Mutations in a minibinder against shikimate kinase

Our target is shikimate kinase from Bacillota: MKNNISLIGMPGAGKSTIGVMLAKRIGRPFIDTDLIIQENQGMLLEEIIEKVGTENFLNIEQDTIMKINTENHIIATGGSVVYRQAAMEKLLSVGDVMYLKLDYEEIESRLGDIKQRGVVIEGNKTLKDLYDERTVLYEKYANIIIDCSGKTPEAIMDEICEKLK

We start from this binder: MTNDEAIDLFAERHGDREAARKMARIALDIFDLLPDITDEDALDLFRFAPFPNLTDDDLEDIVAFVREQKQ

Predicted complex (target, then binder):
Amino acid sequence: MKNNISLIGMPGAGKSTIGVMLAKRIGRPFIDTDLIIQENQGMLLEEIIEKVGTENFLNIEQDTIMKINTENHIIATGGSVVYRQAAMEKLLSVGDVMYLKLDYEEIESRLGDIKQRGVVIEGNKTLKDLYDERTVLYEKYANIIIDCSGKTPEAIMDEICEKLK
Amino acid sequence: MTNDEAIDLFAERHGDREAARKMARIALDIFDLLPDITDEDALDLFRFAPFPNLTDDDLEDIVAFVREQKQ
């Protein structure tokens, strides 16, 4: 096992923020798969989704994940990564998969304009529909769950570090 | 104007808009979570994160932008 720590969770859960703080706390390098996708495609995530559609974006995301060859990294992922089983199995094969869990109400309050955040959402689905659907998948794939609701950053960091022992 | 709208406008001024957007959101979160953090300590934290298309000048602009938003 290559001892990576992949962070999954809803958009707005703080995957990149917690990821940067955790990386500094435990002295490990950090990568963000959304930035890798953007660099490879030469455009913003929302522009990619608009250009190629949701299913093709998810294929691009899967391909990016499958090419990861890092060791001892904190890996922040997009909220839609759980829609591709092969991607999730890859992340589990190279380290821990940690779900940063927040209650729906906290996610709703953080997101504001969901379309401006490049959130993958189809058709007539609401944010609550997305949350309910994805929570099932996050809990299915994660081998570590951190309930971040109502906790300080220090409490979250302490809990993460305890779970990694 | 919302923080998201301000961040989007700020990010348009940078060569890597997605990296600038993401770091600005991280910086906003960090300053909320650590209200006593100095600009120097915040910059040290952000330099630790490997956002390779953001220069030191970009990070300084991001910190200044977020400080203005927090007023």

Every structure and binding outcome here comes from computation rather than experiment.

1. Our first mutant, I37P+F48Y+A49V, is predicted to bind the target worse. In the starting binder, Phe48 rests against target Ala23, Lys24, Gly27 and Arg28, Ala49 meets target Val20 and Phe30, and Ile37 has no lasting contact. The mutant cannot be placed reliably, so we cannot single out a cause.

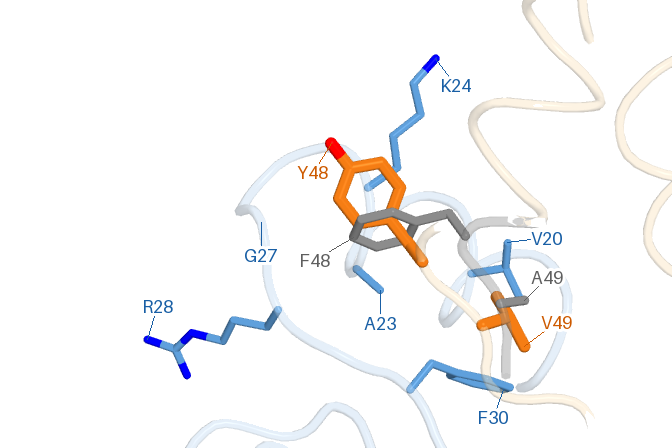
F48Y+A49V near target Val20, Lys24 and Phe30, with old side chains gray, new ones orange and target residues blue. Each close-up shows one of several predicted models, with close polar atoms joined by dashes; the text counts only contacts that most of the models share.

2. According to the prediction, K22F makes the binder about as good at holding the target as before. In binder helix 2, phenylalanine gives up lysine's salt bridges to target Asp32 and Asp34 but still lies against Asp32 and Leu35. Packing may compensate for charge here. We keep Lys22.

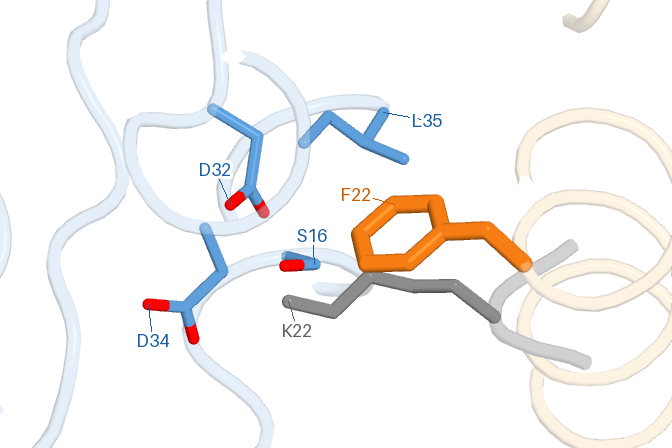
K22F beside target Ser16, Asp32, Asp34 and Leu35.

3. As for N53G, the binder ends up binding better in the model. Neither residue at this loop position touches the target steadily, but nearby binder Phe51 gains contact with target Val20. Perhaps glycine's flexibility lets the loop settle. This mutant becomes the parent sequence, on which we build.

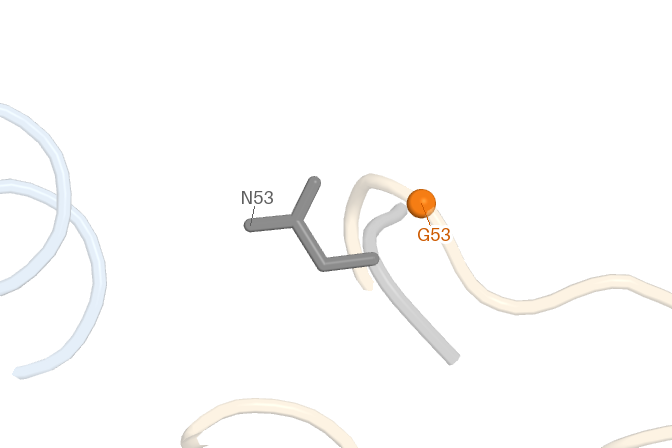
N53G, with no target residue close enough to draw.

4. Under D4N+L33Y+F48L, predicted affinity goes down. Binder Tyr33 keeps target Pro153 and adds Thr17 and a hydrogen bond to Arg110, while position 4 loses only glancing contacts. Binder Leu48, however, retains just target Lys24 from the ring's former patch, a loss that may outweigh the gains.

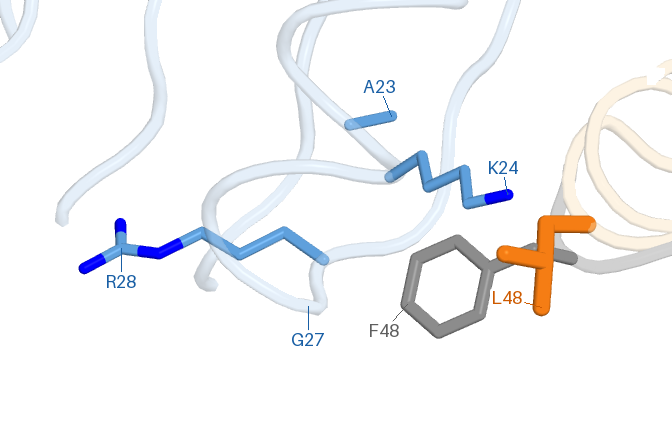
F48L beside target Ala23, Lys24, Gly27 and Arg28.

5. E18S+L34K+L45D is predicted to make the design bind far worse, and no reliable arrangement emerges. In the parent sequence, Glu18 meets target Gln38 and Leu44, Leu34 grazes target Met21, and Leu45 covers target Val20 and Lys24. Putting charges against largely greasy surfaces is plausibly costly, though no mutation is isolated.

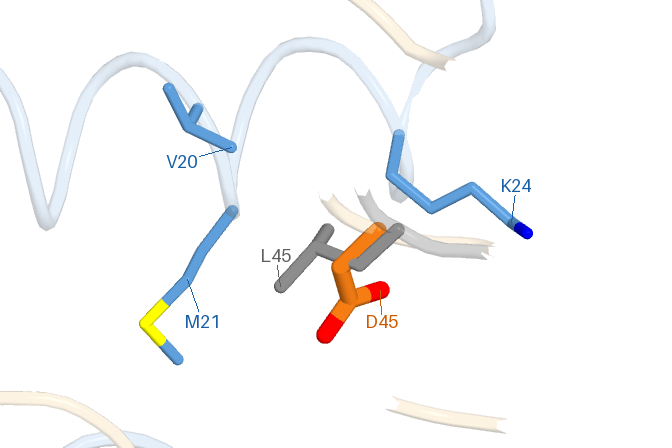
L45D, laid onto the earlier design's pose, near target Val20, Met21 and Lys24.

6. According to the prediction, F51Q makes the binder far worse at holding the target. Phe51, in a binder loop, nestles against target Val20, Phe30 and Leu35; with glutamine, the model finds no convincing placement. This single change suggests that the patch needs a hydrophobic partner.

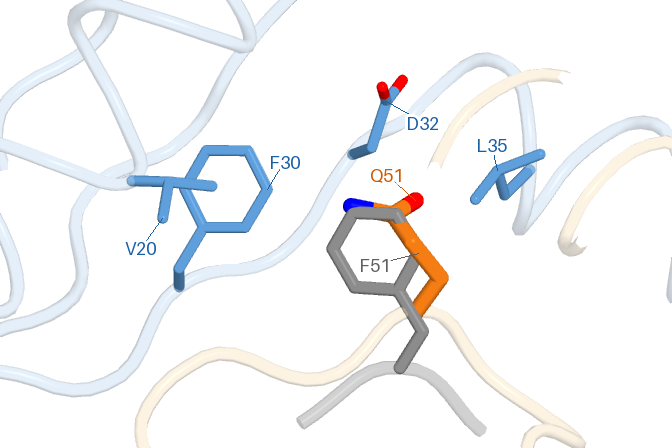
F51Q among target Val20, Phe30, Asp32 and Leu35.

7. As for A24V+F48Y+F51N, the binder ends up with weaker predicted binding. On the binder, position 24 stays out of steady contact and Tyr48 keeps most of phenylalanine's neighbors, but Asn51 lets go of the hydrophobic patch. Given F51Q, that loss is our likeliest explanation.

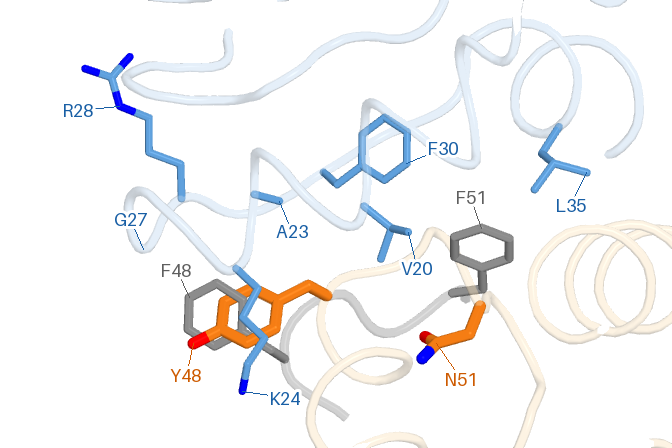
F48Y+F51N near target Val20, Lys24, Phe30 and Leu35.

8. Under D4W+F48I+F51Y, computed affinity falls steeply. Binder Trp4 reaches target Arg117, and binder Ile48 trades target Gly27 and Arg28 for Val20. Binder Tyr51 hydrogen-bonds to target Asp32 but leaves Val20 and Phe30. Even a hydroxyl may draw this ring off its patch, although the other mutations could share the blame.

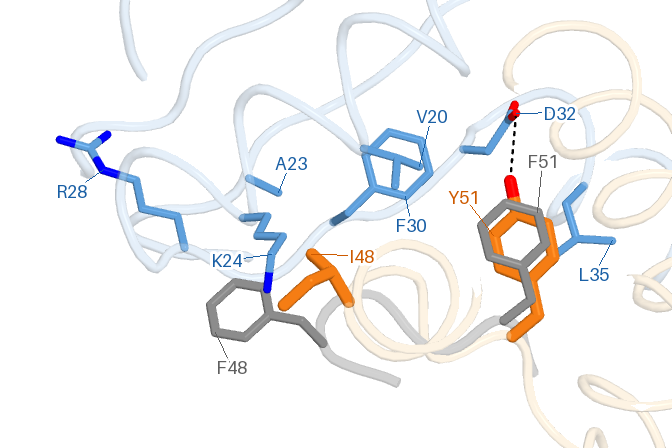
F48I+F51Y near target Val20, Lys24, Phe30 and Asp32.

9. D4P is predicted to make the design bind worse. Asp4, in binder helix 1, only brushes target Gly112, Asp113 and Arg117. Proline settles against target Asp113, while binder Phe51 loses target Val20. The cost may therefore arise away from the mutation itself.

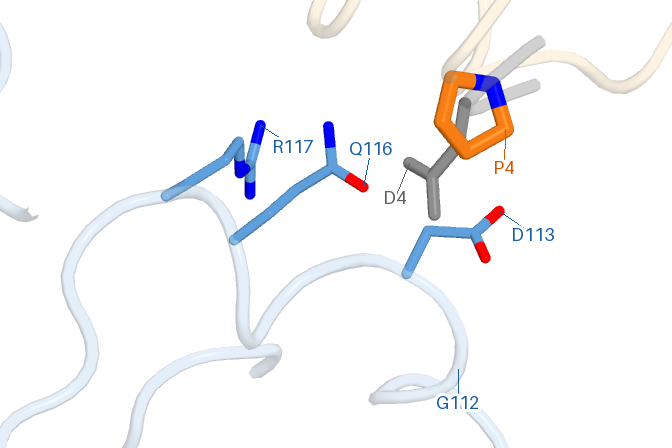
D4P beside target Gly112, Asp113, Gln116 and Arg117.

10. According to the prediction, A19W leaves the binder worse at holding the target. Despite its size, tryptophan in helix 2 merely skims target Leu35, as alanine does. Some neighboring contacts appear, but binder Glu18 loses target Leu44 and binder Phe51 loses target Val20, suggesting that the bulk disturbs the fit.

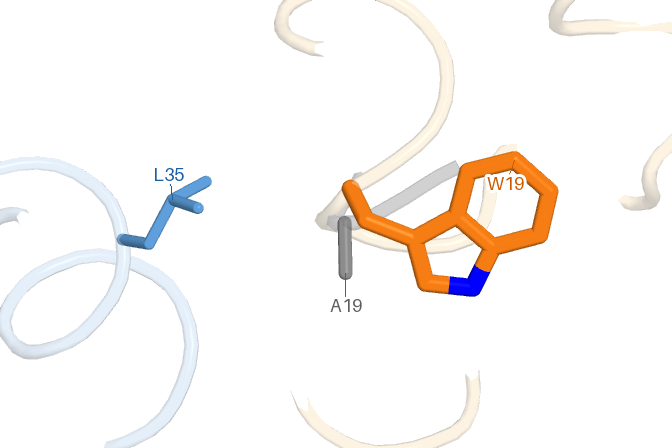
A19W beside target Leu35.

11. As for E18L, the binder ends up binding far better in the model. Leucine in helix 2 keeps target Gln38 and Leu44 and adds Glu39, Gly42 and Met43. It plausibly covers this surface better while removing a negative charge near target Glu39. Binder Asp4 and Asp8 also gain hydrogen bonds, to the target's Asp113 backbone and Gln116 respectively. This becomes our parent sequence.

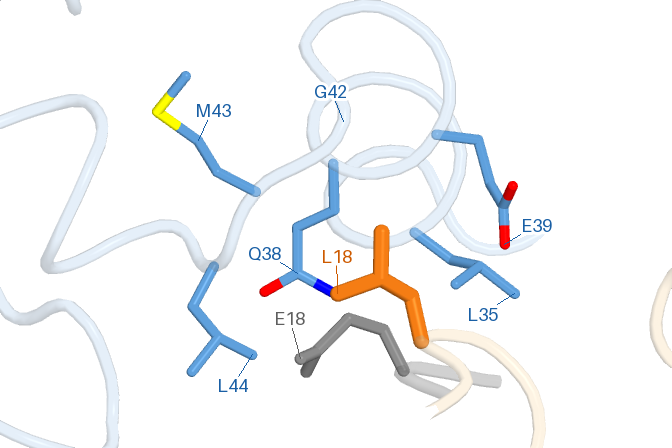
E18L among target Gln38, Glu39, Gly42, Met43 and Leu44.

12. Under D29N+I30Y+F48Y, predicted affinity drops sharply. Binder Tyr48 gains hydrogen bonds to the target backbone at Ala23 and Arg28. But binder positions 29 and 30 stop packing against target Thr17, although Asn29 keeps its hydrogen bond, and helix 1 loses its new bonds. Those losses may outweigh the gain.

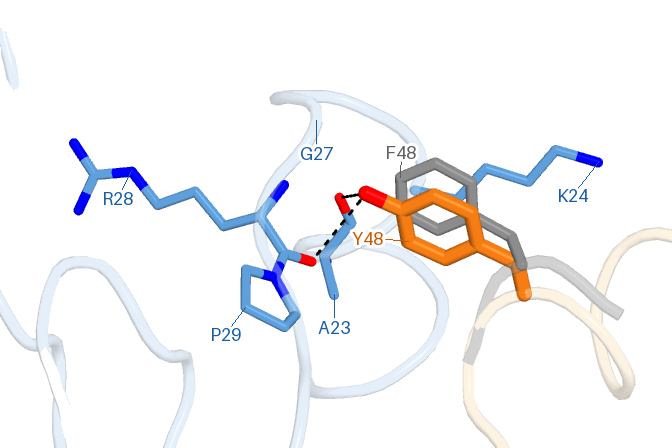
F48Y beside target Ala23, Lys24, Gly27 and Arg28.

13. K22R+R25P+L33M is predicted to make the design bind far worse. The binder shifts: position 22 exchanges its bonds to target Ser16 and Asp32 for contact with Gln38, position 25 loses target Arg117, and position 33 adds target Thr17 and Ile18. Proline lacks a backbone amide hydrogen and may distort helix 2.

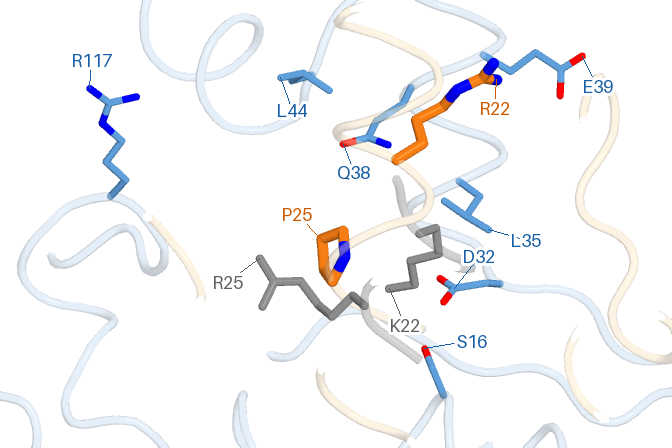
K22R+R25P near target Ser16, Asp32, Gln38 and Arg117.

14. According to the prediction, K22S makes the binder much worse at holding the target. Lysine's hydrogen bond to target Ser16 and salt bridge to Asp32 disappear, and serine hardly reaches target Leu35 and Gln38. Since uncharged phenylalanine is tolerated in the starting binder, the problem is probably reach as well as charge.

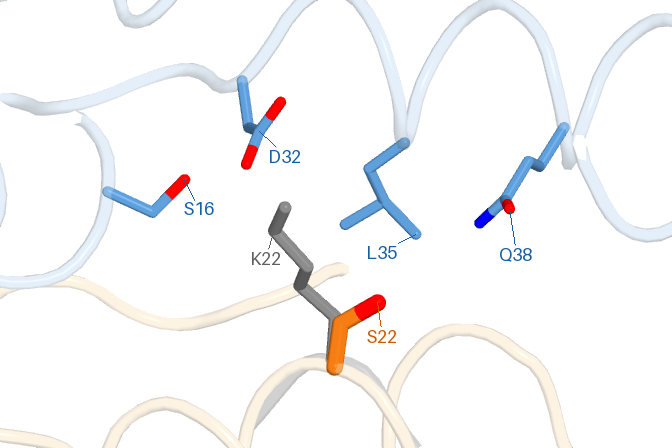
K22S near target Ser16, Asp32, Leu35 and Gln38.

15. As for I30V+F48H+A49V, the binder ends up with better predicted binding. His48, in binder helix 3, preserves the ring's packing and hydrogen-bonds to the target backbone at Ala23 and Arg28. Binder Val49 keeps target Val20 and Phe30, while binder Val30 withdraws from target Met21 and just grazes Thr17. Histidine looks helpful, but tyrosine bonds to the same residues in mutant 12, so we cannot assign credit. All three mutations join the parent sequence.

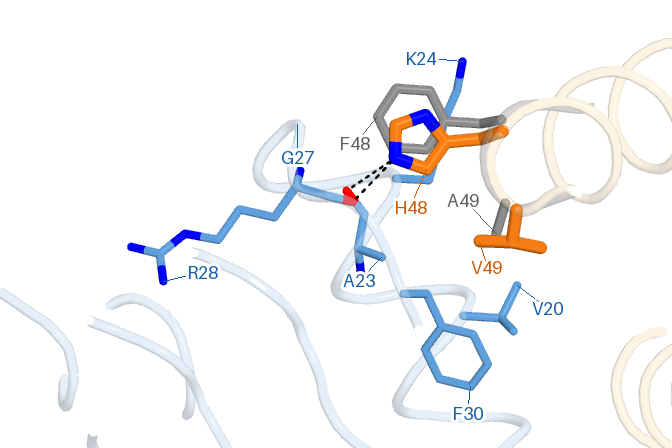
F48H+A49V near target Val20, Ala23, Arg28 and Phe30.

16. Under I26W, modelled affinity goes far down. Isoleucine in binder helix 2 fits against target Ser16 and Val20; tryptophan adds target Phe30, Leu35 and a hydrogen bond to Asp32. But the binder moves, and its Leu18 loses target Gln38, Glu39 and Leu44. The large ring seems to pry that anchor away.

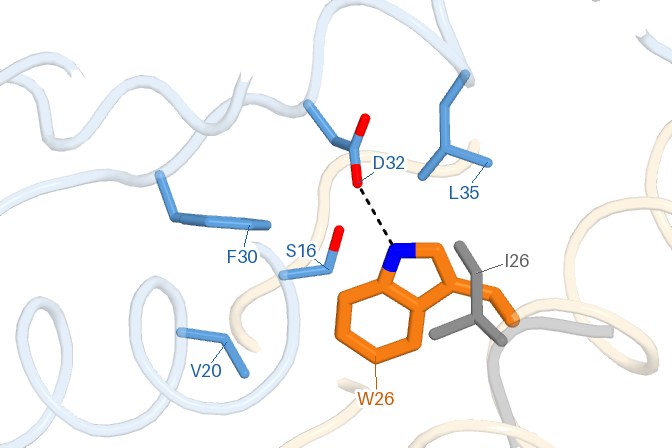
I26W, with the old binder laid onto the new pose, near target Ser16, Val20, Phe30 and Asp32.

17. R21E is predicted to make the design bind far worse. Glutamate in helix 2 lies against target Leu44, which arginine only brushes. Meanwhile, binder Asp16 comes near target Glu39, and binder Ala19 loses target Leu35. Reversing a charge near an acidic surface may add repulsion, though the contacts explain the size of the drop poorly.

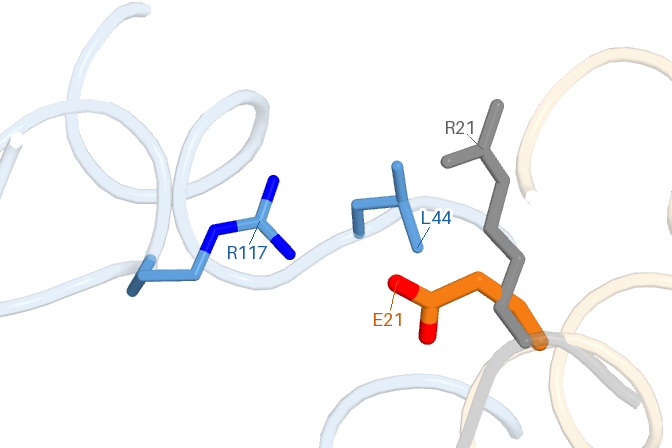
R21E near target Leu44 and Arg117.

18. According to the prediction, K22R leaves the binder holding the target about as well as before. Arginine keeps the bonds to target Ser16 and Asp32, adding an Asp34 salt bridge and Leu35 contact without clear benefit. This points toward R25P or L33M as the trouble in mutant 13, albeit in a different background. Binder Lys22 stays.

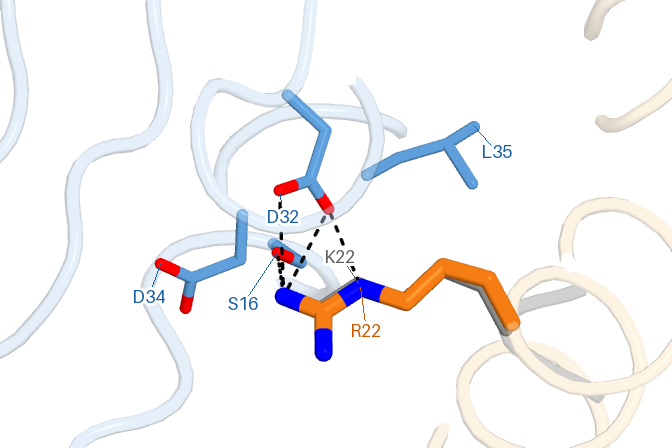
K22R beside target Ser16, Asp32, Asp34 and Leu35.

Our best design carries E18L+I30V+F48H+A49V+N53G and is predicted to bind far better than the start, with a confidently modelled interface: MTNDEAIDLFAERHGDRLAARKMARIALDVFDLLPDITDEDALDLFRHVPFPGLTDDDLEDIVAFVREQKQ

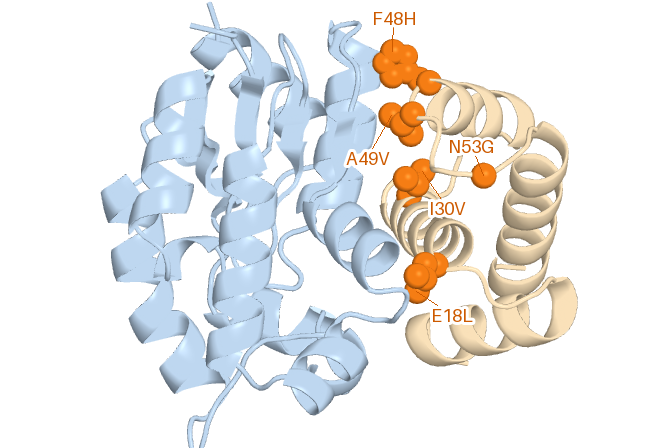
The final complex, with target pale blue, binder pale orange and side chains that differ from the start as orange spheres.

So what does this target want? The predictions favor hydrophobic anchors on the binder: Leu18 against the target stretch from Gln38 to Leu44, and Phe51 against target Phe30 and Leu35. Between them, they favor a long or large side chain at binder position 22, near target Asp32, and isoleucine over tryptophan at 26. Binder Asp29 holds target Thr17, and binder Leu45 covers target Val20, Met21 and Lys24. Glycine suits binder position 53, and His48 is favored in company with Val30 and Val49.

On the binder, the predictions disfavor polar replacements at 51, serine at 22, great bulk at 19 or 26, glutamate at 21 and proline at 4. Less certainly, because the mutations come in groups, they disfavor proline within helix 2, a charge at 45 and losing the ring at 48. Throughout, new contacts seem to help little when established ones are lost in exchange.